# Substitutions in a minibinder against a Nitrospirillum phage repressor

The target was phage repressor protein C with HTH and peptisase S24 domain, from Nitrospirillum, possibly a single domain of it.

Target sequence: MIIPTATASVTPRFMPVEGDSMEPTLRPGDLVAVVPVNSWCGPGLYALEVLPGALELFRCQSDYRGGIVLSRDNPRYSTRTVDQEWFLGALAAKVAGTLNLLDRQLLESRAP

Starting binder: DEERELRRGMRRMRQYLRDHGGWYNGGNDPEQQALRERYKSADPEEQARIFRQLIRLFLADVRRFLEEIARQ

This is the structural model for those sequences.
Amino acid sequence: MIIPTATASVTPRFMPVEGDSMEPTLRPGDLVAVVPVNSWCGPGLYALEVLPGALELFRCQSDYRGGIVLSRDNPRYSTRTVDQEWFLGALAAKVAGTLNLLDRQLLESRAP
Amino acid sequence: DEERELRRGMRRMRQYLRDHGGWYNGGNDPEQQALRERYKSADPEEQARIFRQLIRLFLADVRRFLEEIARQ
Repeated sequence: MIIPTATASVTPRFMPVEGDSMEPTLRPGDLVAVVPVNSWCGPGLYALEVLPGALELFRCQSDYRGGIVLSRDNPRYSTRTVDQEWFLGALAAKVAGTLNLLDRQLLESRAP
Repeated sequence: DEERELRRGMRRMRQYLRDHGGWYNGGNDPEQQALRERYKSADPEEQARIFRQLIRLFLADVRRFLEEIARQ
């Protein structure tokens, strides 16, 4: 789905954490506040679209040789290095913060 | 190839959305969602097939989007 409705560029959007790749830092159902970005904004957590249609969280840092190292906080997951062109093609947003979700049921749709 | 075209198109689409305050939260087409779910448990050969299929489906969506904004 594509959402063209305008909002302020500095207003973060919330994204649920799926899967266990950022454990123990983030667990399934946690929320992250993301800000859309179009370039490398320094080390930190990013939302990247590696598998088309899905945003995944990666901890990213420069390798200082023109590449960007993508890692997961869960040590079961491997690290990879990508070039700048690949990174920009996958880049959706940078994480500005995380949210302590107190009532997950308010965000859950009810099944029939 | 189709993946490179998709990645370039996605950059352009996301830049347009950023410039107009919008957000792309991925495809919610049921076929594409089912493929992504299958990907999670697939072996590497099946993952490669699913990845290529998703690229084709998403490239069609991105092409439509870019054509639409070009008519603006």

All structures were predicted, and every binding outcome was computed from their interfaces rather than measured.

## Mutant 1: R18H and F58M

On this prediction, R18H with F58M made binding stronger. In helix 1, R18 had lain against target P36, V37 and N38 and hydrogen-bonded to the V37 backbone; histidine kept only P36. In helix 3, M58 retained phenylalanine's contact with target P52 and added G53, perhaps because a flexible chain fitted that loop more closely. The binder also shifted, and its R4 gained a salt bridge to target E85. Neither substitution could be credited alone, and both entered the incumbent, the best design so far.

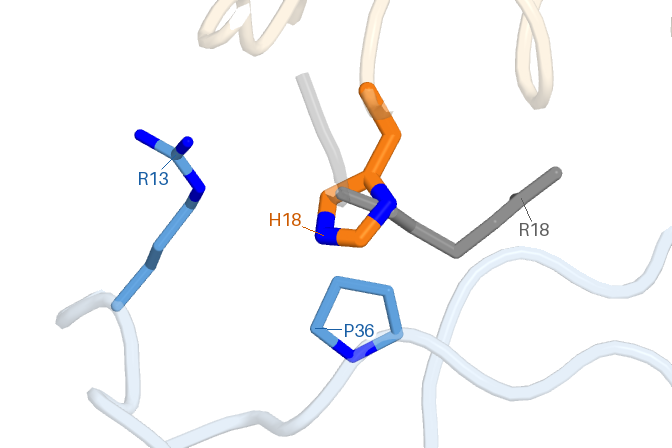
R18H near target R13 and P36, with the old side chain gray, the new one orange and target residues blue. Dashes in these pictures mark polar contacts in a single prediction; a bond that most other predictions lack is treated as absent in the text.

## Mutant 2: R4F and G21K

Predicted binding after R4F and G21K was reduced. Binder R4, in helix 1, had formed salt bridges with target D83 and E85, whereas uncharged phenylalanine found no stable partner. Loop residue G21 had made a backbone hydrogen bond to target R13, which lysine only grazed. Placing a positive charge beside that arginine may have added to the cost. The incumbent stood.

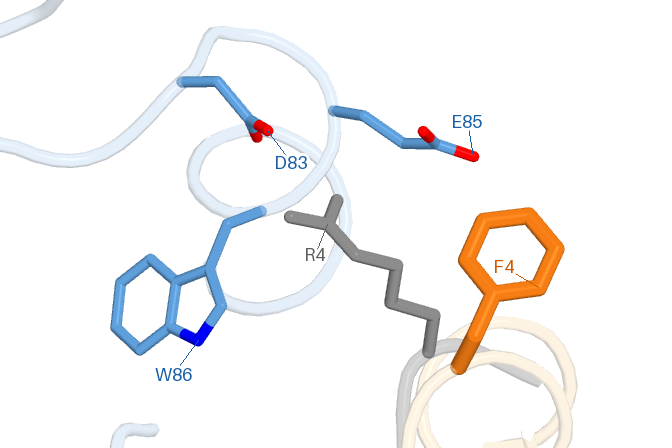
R4F beside target D83, E85 and W86.

## Mutant 3: R11K and R14A

Modelled binding deteriorated after R11K and R14A, both in helix 1. K11 traded arginine's hydrogen bond to the target N38 backbone for bonds to the L88 and L91 backbones. Alanine was too short and uncharged to replace R14, which had paired with target E49 and rested against A92. That lost salt bridge seemed the likelier cause, though it was not isolated. Neither substitution was kept.

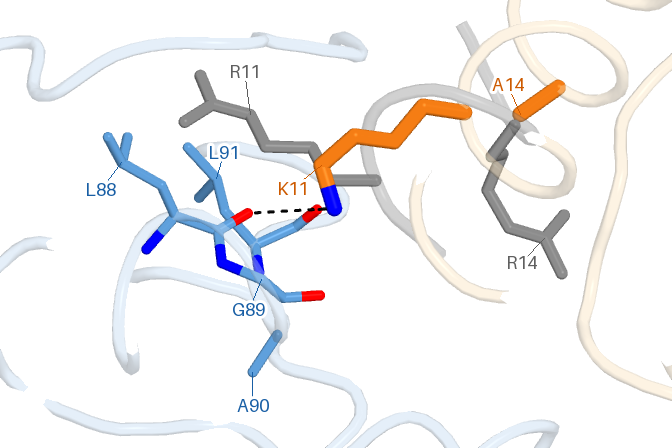
R11K and R14A with target L88, G89, A90 and L91.

## Mutant 4: R36Q and L54I

With R36Q and L54I present, the binder's predicted hold loosened. In helix 2, Q36 preserved arginine's contacts with target L51 and the P52 backbone, lost A54 and added a hydrogen bond to the G53 backbone. In helix 3, I54 reached target L51 as well as P52. These local changes did not explain the decline, but the binder moved, separating its M10 from target E49 and P52 and breaking its G21 bond to target R13. The incumbent remained.

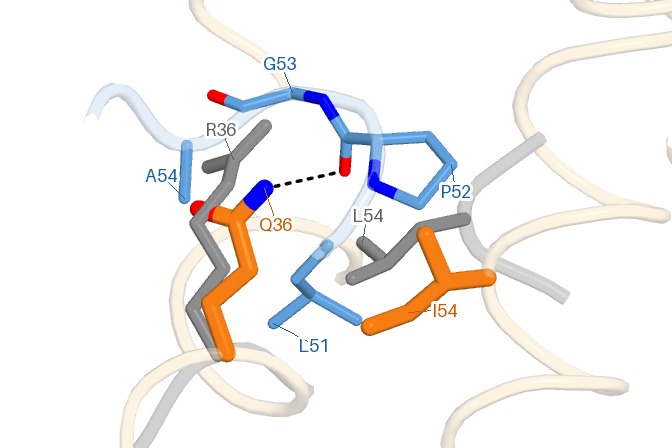
R36Q and L54I around target L51, P52, G53 and A54.

## Mutant 5: M10K and R14L

The M10K/R14L mutant lost much of its predicted affinity and was set aside. No reliable binding arrangement emerged, so the new contacts could not be read. In helix 1 of the incumbent, M10 had lain against target E49 and P52, and R14 had formed the E49 salt bridge. Leucine could not supply that charge, and a lysine nearby apparently did not compensate.

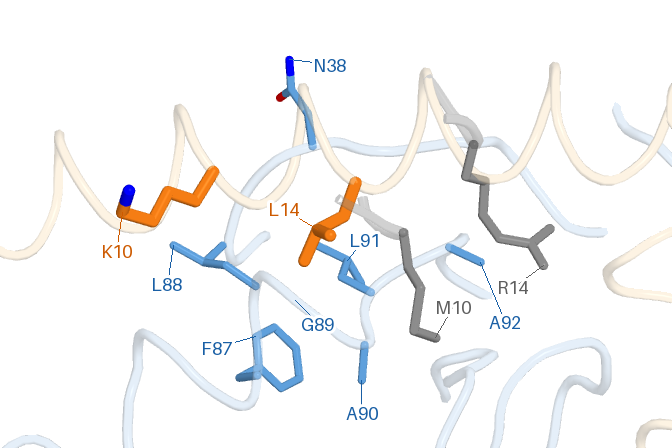
M10K and R14L near target N38 and the stretch from F87 to A92.

## Mutant 6: L6F and Q15K

On this prediction, L6F with Q15K made binding much stronger. In helix 1, L6 had lacked a steady partner, while F6 settled against target P52. Position 15 only brushed target N38 as either residue, which suggested that the aromatic ring against proline mattered more, although the two were not separated. Binder M10 lost its target contacts, but R14 added packing against target E49 and L91, and Y24 gained a hydrogen bond to E49. This mutant became the incumbent.

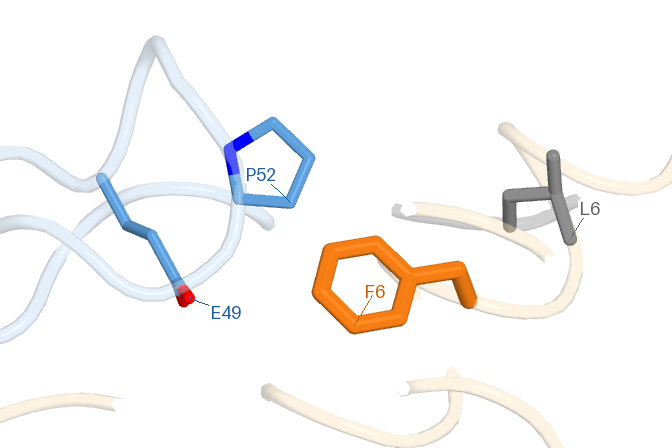
L6F beside target E49 and P52.

## Mutant 7: G22E and N25P

Predicted binding after G22E and N25P was improved. Both lay in the loop following helix 1, and direct contacts did not explain the gain: before and after, position 22 hardly met target R13 and position 25 hardly met target L55. Glutamate might have complemented the arginine's charge at a distance, and proline might have stiffened the loop. Elsewhere, binder H18 gained packing against target N38, while R14 lost some against target E49. Both substitutions were carried forward.

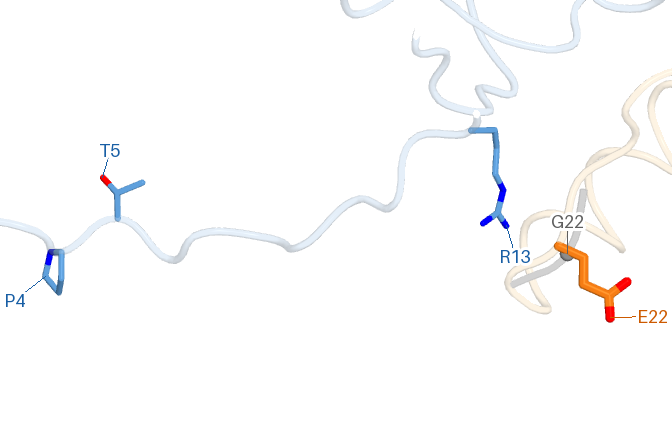
G22E near target P4, T5 and R13.

## Mutant 8: H18N and G27S

Modelled binding deteriorated sharply after H18N and G27S, and the binder could not be placed with confidence. Its H18 had rested on target P36 and N38 and hydrogen-bonded to N38; asparagine offered less surface for such packing. Loop residue G27 had bonded backbone to backbone with target G53, possibly in a geometry less accessible to serine. The incumbent was unchanged.

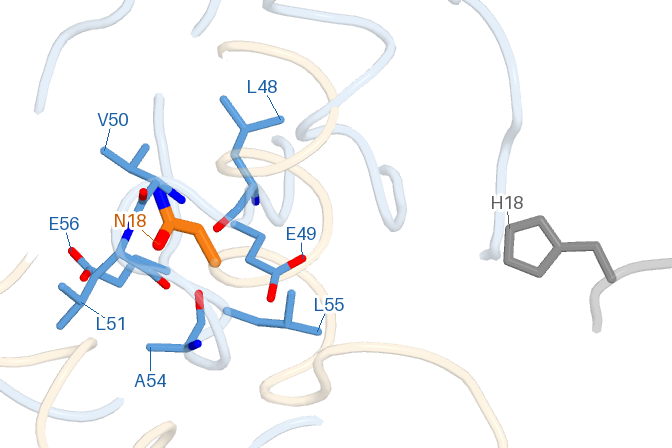
H18N, shown with target L48 to L51 and A54 to E56.

## Mutant 9: L17M and W23F

With L17M and W23F present, the predicted hold loosened greatly. Position 17, in helix 1, had no lasting target contact as either residue. Loop residue W23 had covered target R13, V34, P36, L55 and A93, but the smaller phenylalanine ring reached only L55. The binder shifted, its H18 left target N38, and its G21 lost the bond to target R13. Reduced coverage of this largely nonpolar patch was a plausible contributor. The mutant was dropped.

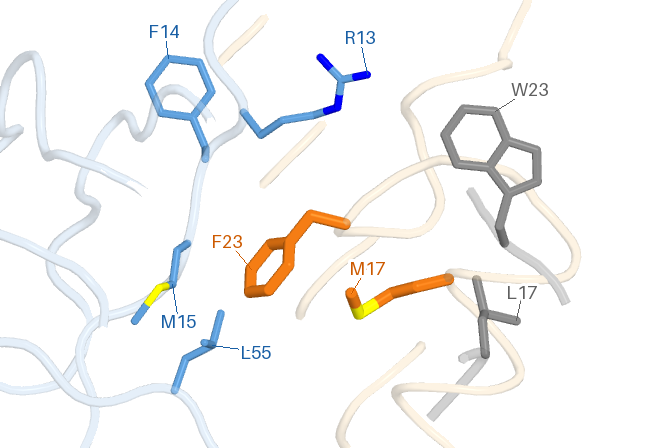
W23F and L17M with target R13, F14, M15 and L55.

## Mutant 10: W23F and I55V

The W23F/I55V mutant suffered a large loss of predicted affinity. F23 held none of tryptophan's contacts, and in helix 3 the shorter V55 no longer reached target P52. As the binder moved, its R14 lost contacts with target G89 and L91, and its H18 lost the hydrogen bond to target N38. Trimming side chains at separate parts of the interface appeared to have unseated it. The incumbent stood.

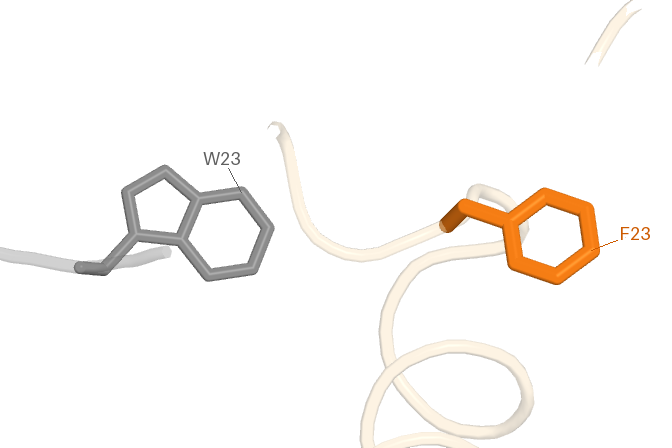
W23F, with no target residue close enough to be drawn.

## Mutant 11: F6I and L54E

On this prediction, F6I with L54E made binding much weaker, leaving no trustworthy model of the complex. Binder F6 had lain against target P52, and binder L54 against target L51 and P52. Isoleucine removed the aromatic face, while glutamate brought a charge to a nonpolar contact, where shedding water would be costly. Either could have been responsible, and neither was retained.

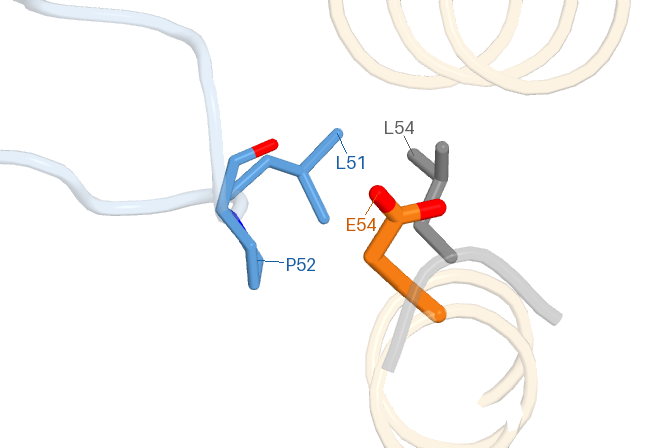
L54E beside target L51 and P52.

## Mutant 12: H18I and W23P

Predicted binding after H18I and W23P was about unchanged. I18 gave up histidine's hydrogen bond but lay against target P36, V37 and N38. P23 abandoned the tryptophan patch and only skimmed target R13, while binder R14, G21 and G27 lost hydrogen bonds to target G89, R13 and G53, respectively. The contacts did not explain this tolerance; isoleucine packing or a more rigid loop might have compensated. The incumbent stayed, though W23 evidently was not indispensable in every setting.

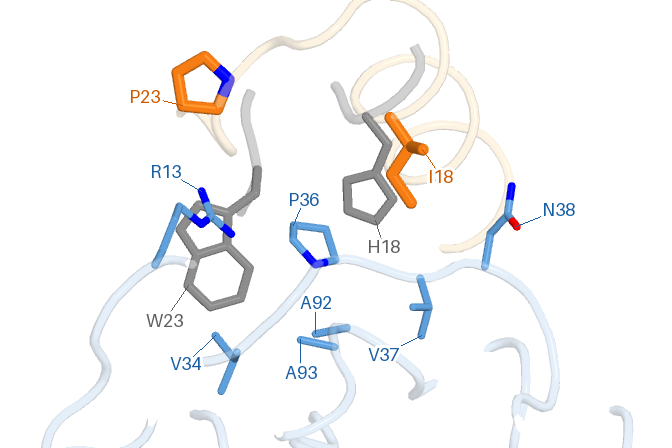
H18I and W23P with target R13, V34, P36, V37, N38, A92 and A93.

## Mutant 13: W23S and I55V

Modelled binding deteriorated after W23S and I55V. Small, polar S23 vacated the tryptophan patch and scarcely reached target R13, V55 made only marginal contact with target P52, and binder H18 came away from target P36 and N38. The decline was milder than in mutant 10, which differed only in having F23, so side-chain size alone could not account for position 23. The incumbent was kept.

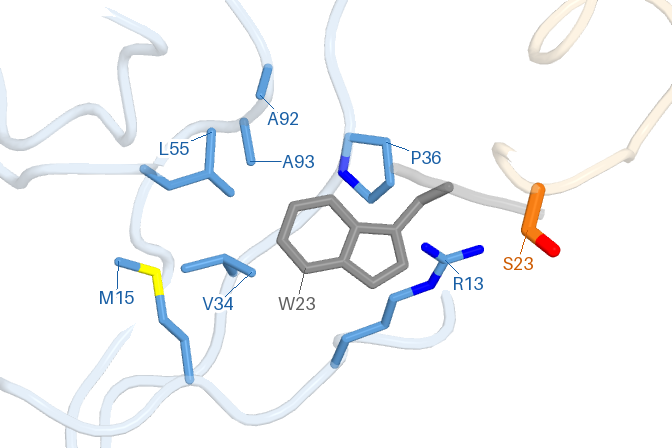
W23S facing target R13, M15, V34, P36, L55, A92 and A93.

## Mutant 14: R14G and R36I

With R14G and R36I present, the predicted hold loosened drastically, and no dependable placement was found. Binder R14 had combined its salt bridge to target E49 with hydrogen bonds to the L88, G89 and L91 backbones. Binder R36 had run along target L51, G53 and A54 and bonded to the P52 backbone. Neither replacement had a side chain able to hydrogen-bond, and glycine may also have destabilized helix 1. Both were discarded.

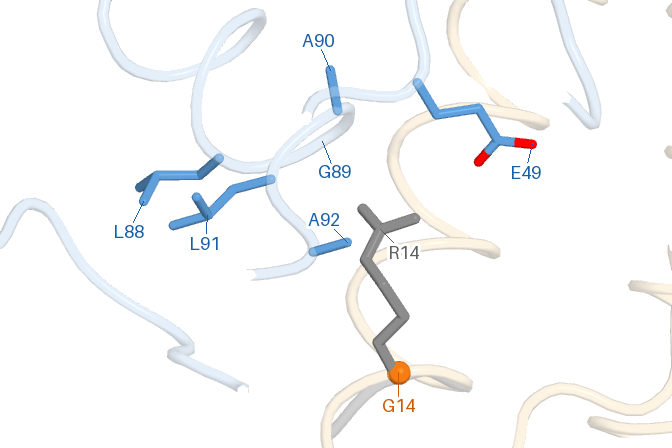
R14G near target E49 and the stretch from L88 to A92.

## Mutant 15: H18N and W23F

The H18N/W23F mutant fell far below the incumbent in predicted affinity and was not kept. Its position on the target was too uncertain to assign contacts. Binder H18 and W23 had both rested on target P36, so shrinking them together may have left that surface poorly covered. Each substitution had already appeared in sharply weaker mutants, though never alone.

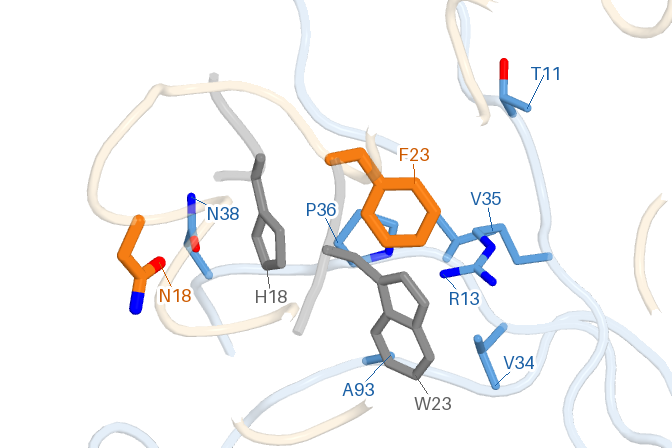
W23F and H18N with target T11, R13, V34, V35, P36, N38 and A93.

## Mutant 16: R4Y and F6M

On this prediction, R4Y with F6M made binding much weaker, and the complex could not be modelled reliably. Binder R4 had by then been only in slight contact with target E85, whereas F6 still lay against target P52. Loss of the ring therefore seemed the likelier cause, consistent with mutant 11, although an effect of tyrosine was not excluded. The incumbent remained.

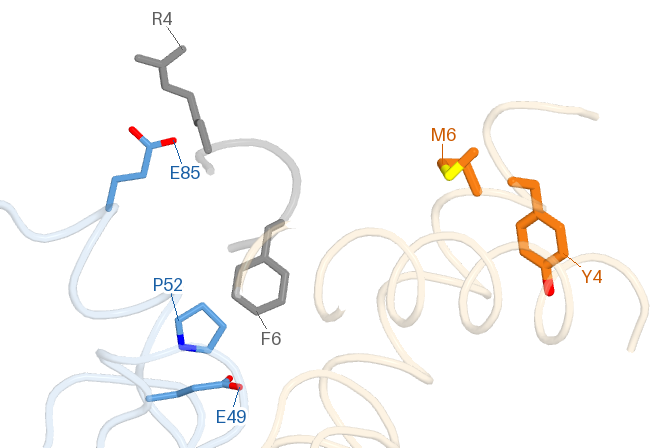
F6M and R4Y near target E49, P52 and E85.

## The final design

The best design was mutant 7, carrying L6F, Q15K, R18H, G22E, N25P and F58M. Its interface was confidently modelled, and its predicted binding was far stronger than that of the start.

Final binder: DEEREFRRGMRRMRKYLHDHGEWYPGGNDPEQQALRERYKSADPEEQARIFRQLIRLMLADVRRFLEEIARQ

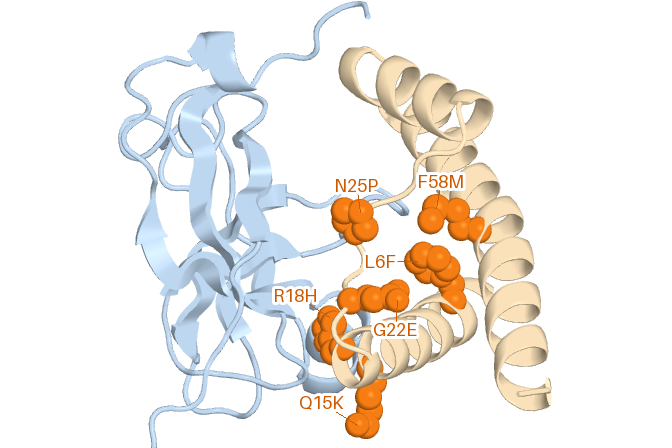
The final complex, with the target pale blue, the binder pale orange and side chains that differ from the start as orange spheres.

## What the target wanted from a binder

Because substitutions came in pairs, preferences at single positions remained inferences. The predictions favored a nonpolar enclosure for the target loop at L51 and P52, built from binder F6, Y39, F51, L54, I55 and M58, with R36 bonding to the loop's backbone. An aromatic ring suited position 6. Mutants that removed it, charged position 54, shortened position 55 or replaced R36 all fared worse.

They also favored arginine at binder position 14, long enough to pair with target E49 and bond to the backbone around L88 to L91; every mutant replacing it declined. Binder R7 and Y24 added hydrogen bonds at target E49 and R8 paired with target E85, though these positions were never varied.

Around target P36, the favored combination was binder H18 with W23 spread across the neighboring nonpolar patch. I18 with P23 was comparable, while mutants containing N18, F23 or S23 were disfavored. In the binder loop, the predictions favored E22 with P25, and keeping the glycines at 21 and 27, whose backbones bonded to target R13 and G53.